Side-chain replacements in a nanobody modelled against Brassica BSK

The starting design was a 126-residue nanobody (VHH), modelled against a helical face of the Brassica serine/threonine-protein kinase BSK; the target sequence may represent only one domain. All structures and binding effects described here were predicted computationally rather than measured.

Target: MNLCRRKNKSTDSFEEWMEEVKDIQEVRKHGDQAFLEQDFETAIHCYSQFIDSRRTVYPSVYARRSLCYLFCNQPDRALYDGMIAQEVFPDWPTAFYLQSVALYIQIKYDHLILLIL

Starting nanobody: QVQLVESGGGPVEAGGSLRLSCAASGRTFGGFRMAWFRQAPGKEREFLSVLLWGLGRTSIADSVKGRFTMSRDPAKITVYLQMNGLKPEDTAVYYCAADLSGSAGKGYSEEDYYDWGQGTQVTVSS

Predicted complex (target, then binder):
């Protein structure tokens, strides 16, 4: 039995785990601050880092990133995030609204392209 | 978490047609996008087609444009690759891939996809 290694690893692993949780929460917080400042590209980056670092789907983070994508004229990606938020929280009106806006923008762009061509 | 199961491969004569299917299980939709790749013996994996799941828009690689088309069935959470005018050089293992996270890439590279099927063999005889 490697009691010294187990004891040291357990203590180090807990401290490492706590730092990872703190770092992830700071990434989310940085994204929220960027969102409030209307720096939607930075917000997308932060929310994407948060999403990639978590196993659990947080529908609120997907909803905020969806809205950021709408402001950045990326309705395909906004639609996806709205669909994920709805999948996890099926009765959430915000998820339906975000998907509807994303679809509207895509249809409007299709009509504009046809008019120019 | 998604499981991708390809089917529809097999032997076919030159000039023939095949329709490959890839069913995505474990989700209520096919992610941000789904794609088809192929790998011929001794070659790198080649991009063939990508479909954005939302409205079903597709892009096809120039090398197979006009012969291959991609489509989906939202109810079955399945994408298809219709392959017409098959040639011996189309002989390869065909792979289905999914981008569930919405990666930043254009979707034309295998690095843009983390979920892959096991592949289905297509063998075109002359």
């Amino acid at each position: 039995m490697n009691l010294c290694r187990r004891k040291n690893k357990s203590t180090d692993s807990f401290e490492e785990w706590m730092e990872e949780v703190k770092d992830i929460q700071e990434v989310r917080k940085h994204g929220d601050q960027a969102f409030l400042e209307q720096d939607f590209e930075t917000a997308i980056h932060c929310y994407s880092q948060f999403i990639d670092s978590r196993r659990t789907v947080y529908p609120s983070v997907y909803a905020r990133r969806s809205l950021c994508y709408l402001f950045c004229n990326q309705p395909d990606r906004a639609l996806y995030d709205g669909m994920i938020a709805q999948e996890v929280f099926p009765d959430w009106p915000t998820a339906f609204y975000l998907q509807s806006v994303a679809l509207y923008i895509q249809i409007k762009y299709d009509h504009l392209i046809l008019l120019i061509l | 978490q998604v499981q991708l199961v390809e089917s529809g491969g097999g032997p076919v004569e030159a000039g023939g047609s095949l329709r490959l299917s890839c069913a995505a299980s474990g989700r209520t939709f096919g992610g941000f996008r789904m794609a088809w790749f192929r790998q011929a013996p001794g070659k790198e994996r080649e991009f063939l087609s990508v479909l954005l799941w939302g409205l079903g828009r597709t892009s096809i690689a120039d090398s197979v444009k006009g012969r291959f088309t991609m489509s989906r069935d939202p109810a079955k959470i399945t994408v298809y690759l219709q392959m017409n005018g098959l040639k011996p050089e189309d002989t390869a293992v065909y792979y289905c891939a999914a981008d569930l996270s919405g990666s930043a890439g254009k979707g034309y590279s295998e690095e843009d996809y983390y979920d892959w099927g096991q592949g289905t063999q297509v063998t075109v005889s002359s």

Residues were numbered sequentially along each chain, not by an antibody scheme. In CDR1, Arg27 and Thr28 engaged target Glu87, Phe29 and Phe32 lay around target Tyr80, and Arg33 sat near the like-charged target Arg77. In CDR2, Leu52 and Leu55 made packing contacts, and Arg57 paired with target Asp110. CDR3 used its backbone to bind target Arg77 and Tyr80. Each round modified the nanobody and was compared with the best design so far, called the reference.

Round 1. G31W replaced a CDR1 glycine that only grazed target Tyr80. Predicted affinity decreased, and the variant could not be placed reliably on the target. The indole may have been too large for the site, or the loop may have needed glycine's flexibility.

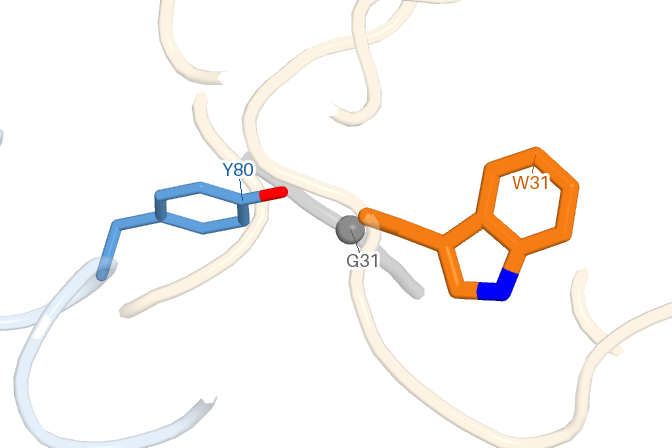
G31W beside target Tyr80, with the old side chain in gray, the new one in orange and target residues in blue. In every panel, a dashed line is a polar contact in that particular model; only those that persist from model to model count as bonds in the text.

Round 2. L52P changed a CDR2 leucine that rested against target Asp76. The variant scored below the reference and had no dependable pose. Proline shortens the side chain and restricts the backbone, either of which could have disturbed the loop.

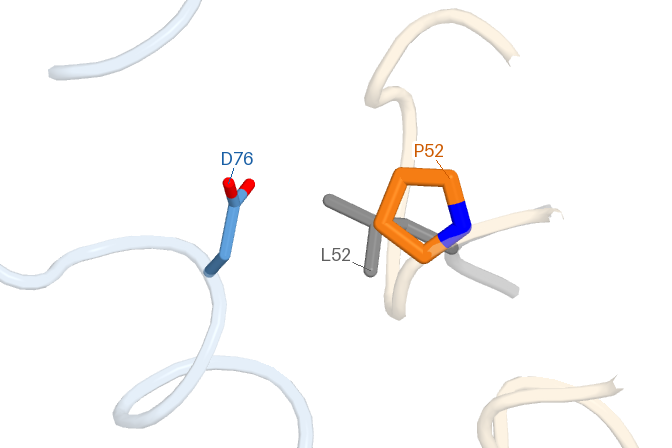
L52P near target Asp76, with the variant laid onto the earlier design's pose.

Round 3. F29M altered the CDR1 residue packed against target Tyr80, Met83 and Ile84. Predicted affinity increased, and this variant became the reference. Met29 kept those contacts and also reached target Glu87, while the backbone of nanobody Ser101 gained a hydrogen bond to target Arg65. A flexible hydrophobic chain probably fitted this patch better than a rigid ring.

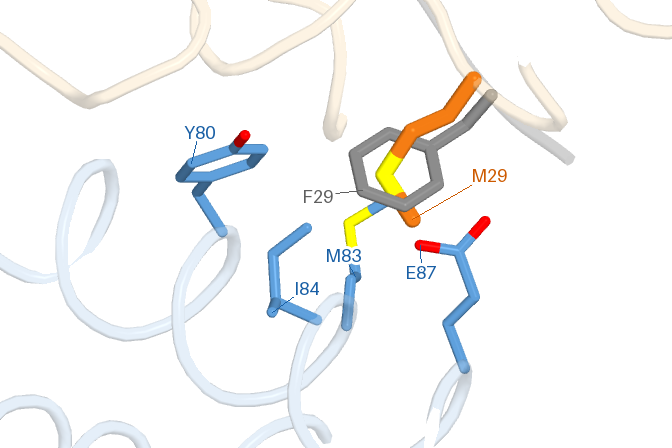
F29M among target Tyr80, Met83, Ile84 and Glu87.

Round 4. S101D replaced the CDR3 serine whose backbone bonded to target Arg65. Predicted binding was greatly reduced, and no reliable complex emerged. The new carboxylate may have been repelled by nearby target Asp52.

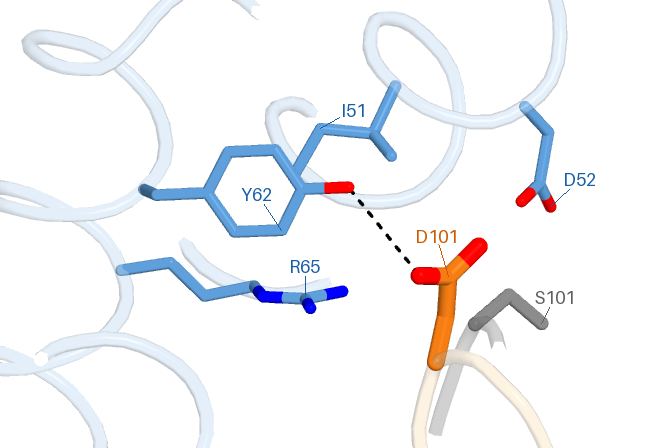
S101D with target Ile51, Asp52, Tyr62 and Arg65.

Round 5. R57L changed the CDR2 arginine that formed a salt bridge with target Asp110. The variant was far inferior by the score, and its placement was uncertain. Leucine cannot pair with a carboxylate, so the salt bridge was probably an important anchor.

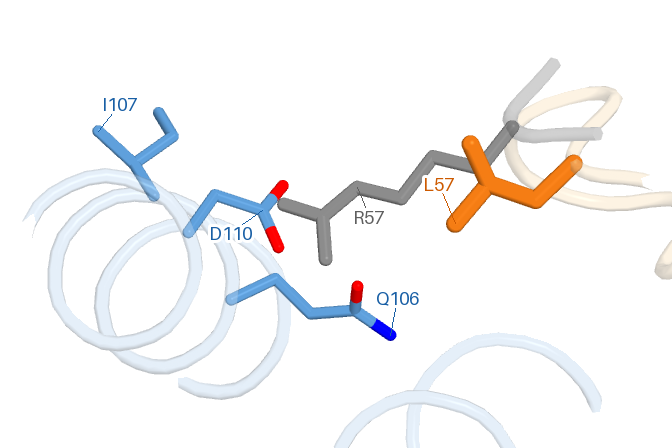
R57L with target Gln106, Ile107 and Asp110.

Round 6. F32E/L100Y combined replacements in CDR1 and CDR3. Phe32 had lain against target Asp76, Arg77 and Tyr80, and the Leu100 backbone had bonded to Tyr80. Predicted affinity was much lower, with no trustworthy pose. Exchanging an aromatic ring for a negative charge beside Asp76 was a plausible cause, although neither replacement was tested alone.

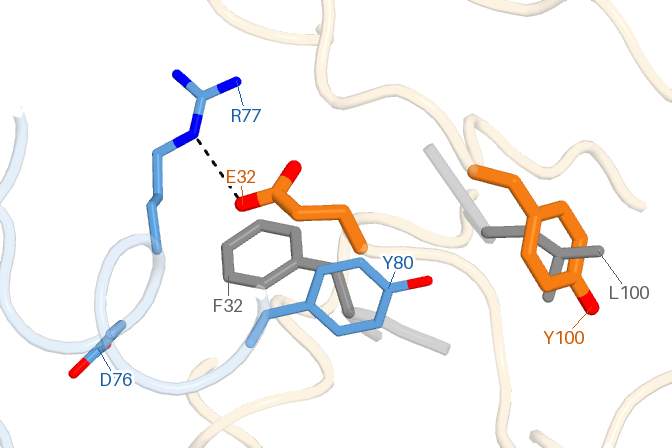
F32E/L100Y with target Asp76, Arg77 and Tyr80.

Round 7. M29F/S103D restored the original CDR1 phenylalanine and changed a CDR3 serine. Met29 had contacted target Tyr80, Met83, Ile84 and Glu87, and the Ser103 backbone had bonded to target Arg77. The variant scored far below the reference and could not be positioned with confidence. Because it differed from the starting design only by Asp103, that residue likely caused the loss of the pose.

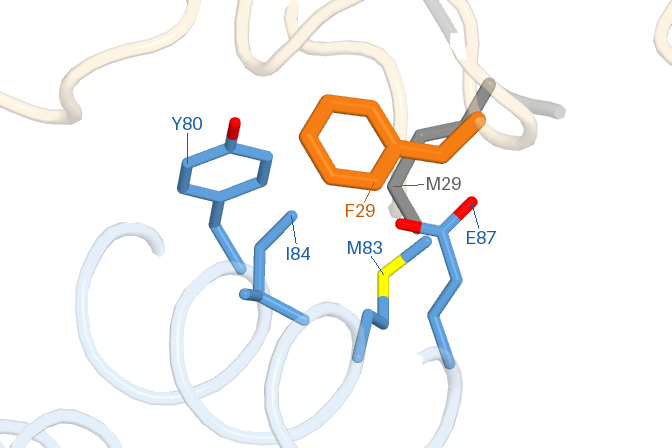
The M29F replacement among target Tyr80, Met83, Ile84 and Glu87, laid onto the earlier design's pose.

Round 8. L100I/G102N changed CDR3 residues whose backbones bonded to target Tyr80 and Arg77, respectively. Predicted binding was improved, and both replacements were carried forward. Ile100 kept its backbone bond. Asn102 hydrogen-bonded to target Asp81 and to the side chain and backbone of Arg77, packed against Arg77 and Tyr80, and bound target Arg65 and Tyr69 through its own backbone. Nanobody Ser103 and Ala104 lost their backbone bonds to Arg77, but Ser103 now bonded to target Asp52 and Tyr69, and nanobody Arg27 to Tyr80. An amide, which both donates and accepts hydrogen bonds, plausibly suited this site of mixed charge, though its contribution was not isolated.

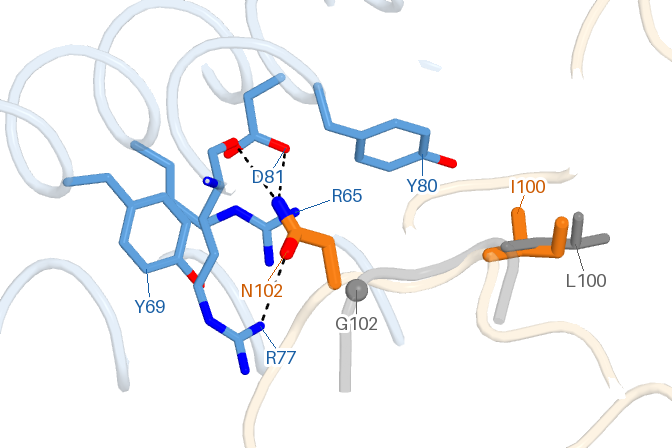
L100I/G102N with target Arg65, Tyr69, Arg77, Tyr80 and Asp81.

Round 9. N102D/S103N altered the asparagine at the centre of that network and the serine bonded to target Asp52 and Tyr69. Predicted affinity decreased sharply, leaving no credible pose. Aspartate lacks the amide's donor group and could repel target Asp81, but the larger residue at position 103 may also have contributed.

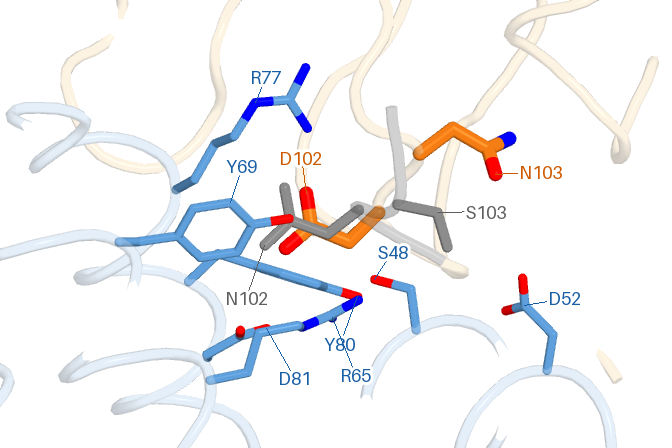
N102D/S103N near target Asp52, Arg65, Tyr69, Arg77 and Asp81, laid onto the earlier design's pose.

Round 10. L52V/S103L shortened the CDR2 leucine touching target Asp76 and replaced the CDR3 serine bonded to target Asp52 and Tyr69. The pair scored far below the reference, with its binding position unresolved. Valine may have weakened the packing, or leucine may have crowded a polar site.

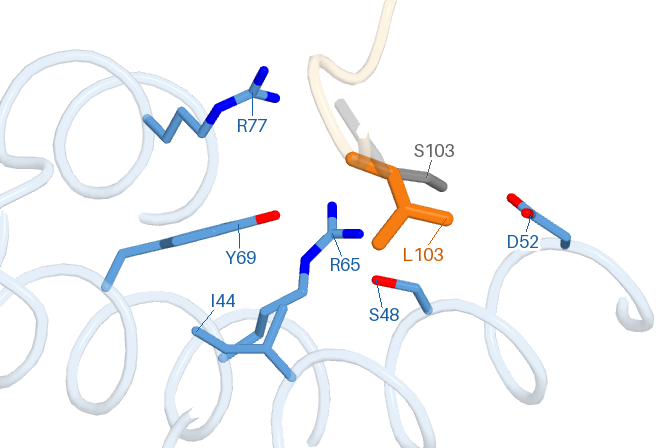
The S103L replacement near target Ser48, Asp52, Arg65 and Tyr69, laid onto the earlier design's pose.

Round 11. R27E reversed the charge of a CDR1 residue that was hydrogen-bonded to target Tyr80. Predicted affinity was lower. Glu27 made no persistent contact, and nanobody Ser103 lost its bonds to target Asp52 and Tyr69. Repulsion from nearby target Glu87 may have shifted the nanobody.

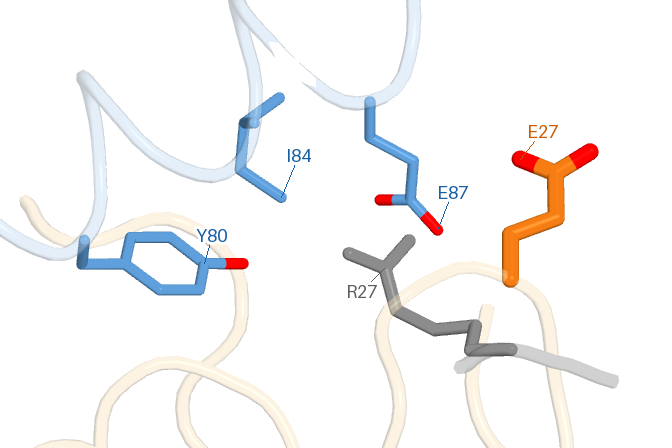
R27E with target Tyr80, Ile84 and Glu87.

Round 12. S103N/G105Q enlarged two CDR3 residues. Ser103 had bonded to target Asp52 and Tyr69, and the Gly105 backbone to target Arg77. Predicted binding was strongly reduced, and no convincing complex was obtained. This stretch of the loop may have had little spare room, although the two effects could not be separated.

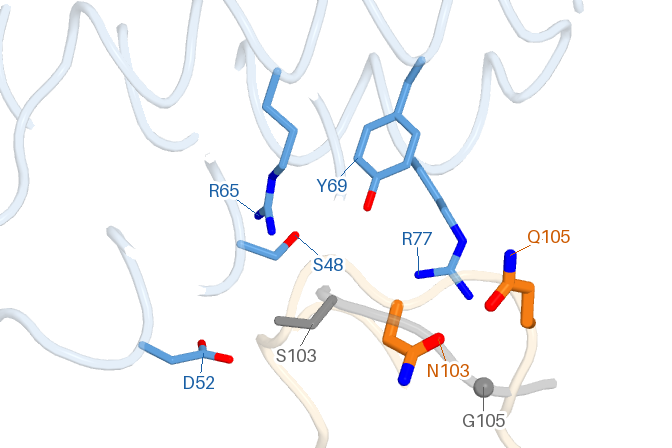
S103N/G105Q near target Asp52, Arg65, Tyr69 and Arg77, laid onto the earlier design's pose.

Round 13. I100Y/S101R replaced CDR3 residues that bound target Tyr80 and Arg65, respectively, through their backbones. The variant was superior by the score and became the reference. Both backbone bonds persisted, and Arg101 packed against target Asp52 and formed a salt bridge with it. Nanobody Ser103 lost its bond to Asp52, and Arg27 its bond to Tyr80. Charge pairing was a likely benefit, consistent with the result for aspartate in round 4, but Tyr100 may have shared the credit. Its acceptance here also cast further suspicion on F32E in round 6.

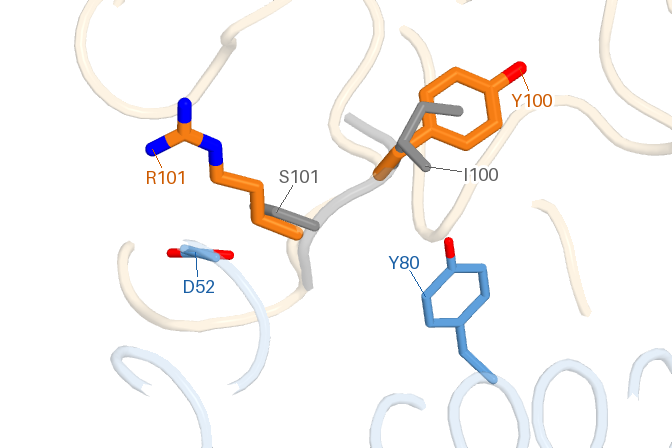
I100Y/S101R with target Asp52 and Tyr80.

Round 14. A104N changed a CDR3 alanine at the fringe of target Arg77. Predicted binding was essentially unchanged, and the reference was retained. Asn104 likewise only brushed Arg77, so its amide apparently found no useful partner.

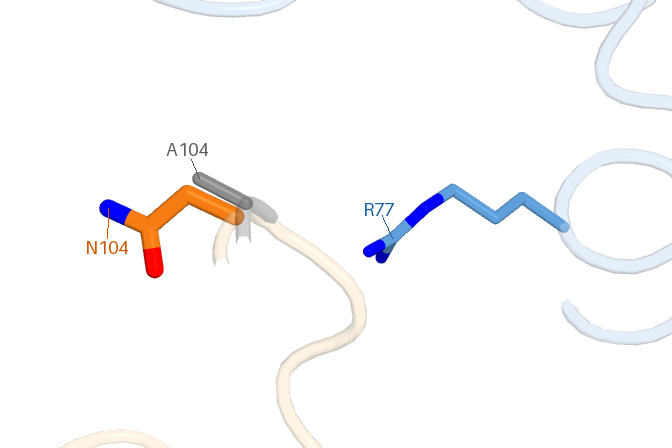
A104N beside target Arg77.

Round 15. Y100R replaced the CDR3 tyrosine whose backbone bonded to target Tyr80. Predicted affinity decreased. The backbone bond remained, and nanobody Arg27 gained a salt bridge with target Glu87, so the contacts did not explain the decline. An uncharged side chain may have supported the loop better.

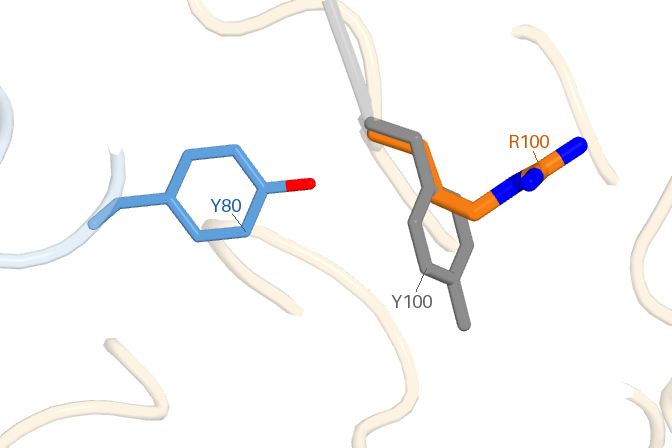
Y100R beside target Tyr80.

Round 16. A104Y put an aromatic ring at the CDR3 position that lightly touched target Arg77. The variant was markedly inferior by the score. Nevertheless, Tyr104 hydrogen-bonded to target Glu41 and lay against target Ile44 and His45, and both its backbone and that of nanobody Ser103 bonded to Arg77. These added contacts did not account for the result; the bulky ring may have strained the loop.

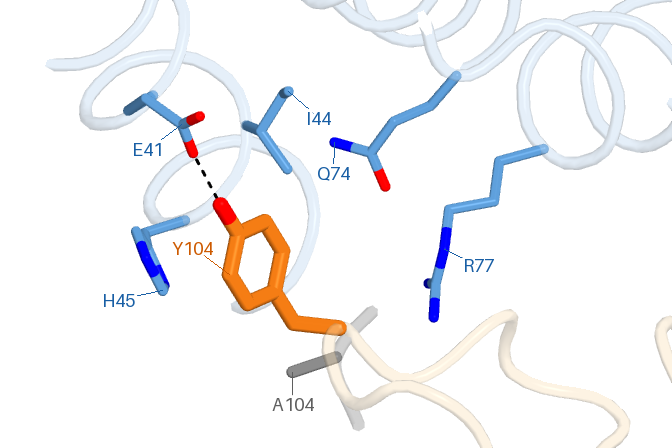
A104Y with target Glu41, Ile44, His45, Gln74 and Arg77.

Round 17. T28H/R33E changed two CDR1 residues. Thr28 had hydrogen-bonded to target Glu87, and Arg33 had sat close to target Arg77. Predicted affinity fell steeply, and the variant had no well-defined pose. Any relief of charge repulsion was apparently outweighed, perhaps by loss of the threonine bond or of a structural role for Arg33.

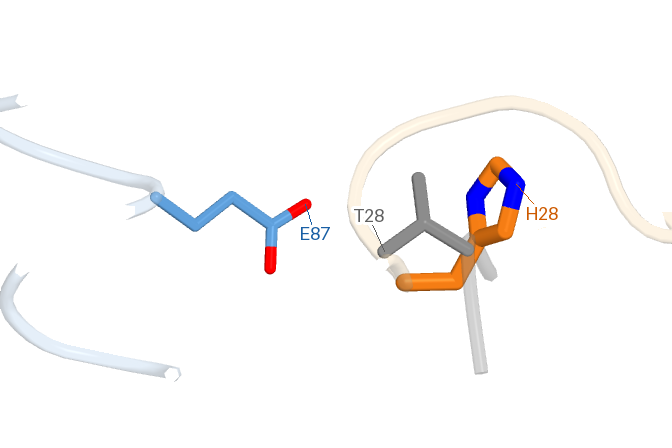
The T28H replacement beside target Glu87.

Round 18. R101W replaced the CDR3 arginine that paired with target Asp52 and bound target Arg65 through its backbone. Predicted affinity was far lower. Trp101 kept the backbone bond, and the backbone of nanobody Ser103 gained one to target Arg77, but the salt bridge and packing with Asp52 disappeared. The site appeared to favor positive charge over aromatic bulk.

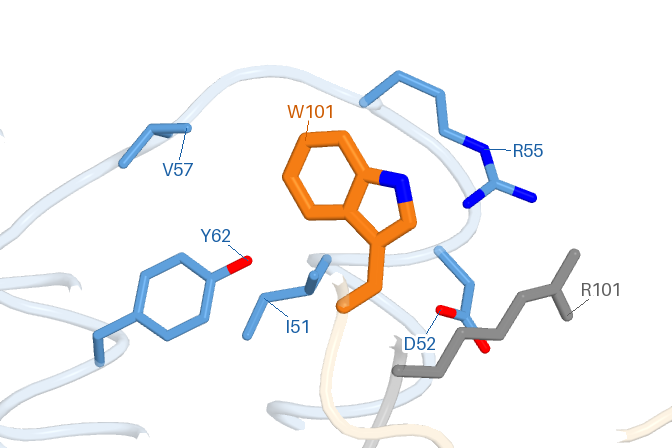
R101W with target Ile51, Asp52, Arg55, Val57 and Tyr62.

The best design overall was that of round 13, which differed from the start by F29M/L100Y/S101R/G102N. It scored far above the starting design, and its predicted interface was of moderate confidence.

Final nanobody: QVQLVESGGGPVEAGGSLRLSCAASGRTMGGFRMAWFRQAPGKEREFLSVLLWGLGRTSIADSVKGRFTMSRDPAKITVYLQMNGLKPEDTAVYYCAADYRNSAGKGYSEEDYYDWGQGTQVTVSS

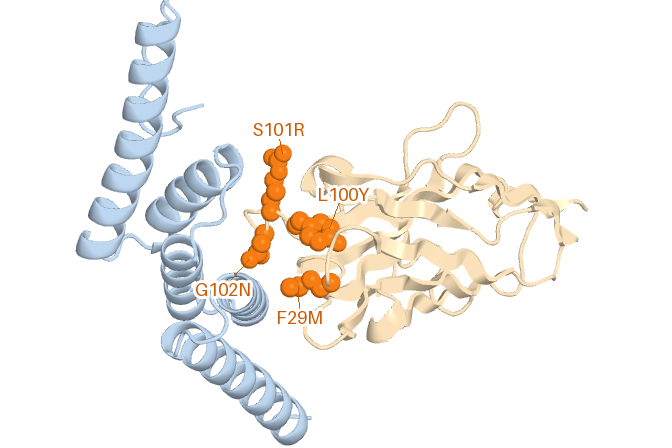
The final complex, with the target in pale blue, the nanobody in pale orange and side chains that differ from the start as orange spheres.

The predictions favored a binder that gripped the region around target Arg77 and Tyr80, with arginines reaching the flanking carboxylates: Arg57 to target Asp110 and Arg101 to target Asp52. In CDR1, the preferred design had a flexible hydrophobic Met29 on target Tyr80, Met83 and Ile84, an aromatic Phe32, and the Thr28 hydroxyl at target Glu87. In CDR2, it retained Leu52 against target Asp76 and Leu55, never varied, against target Leu103 and Gln106. In CDR3, it placed the neutral amide of Asn102 by target Arg77 and Asp81, preferred tyrosine to arginine at position 100, and kept small residues at 103 and 105. Support for positions 28, 32, 102 and 105 came only from paired replacements.

The predictions disfavored acidic residues at nanobody positions 27, 101 and 103, large aromatic rings at 31, 101 and 104, proline at 52, and loss of the charge at 57. Additional contacts alone did not ensure higher predicted affinity.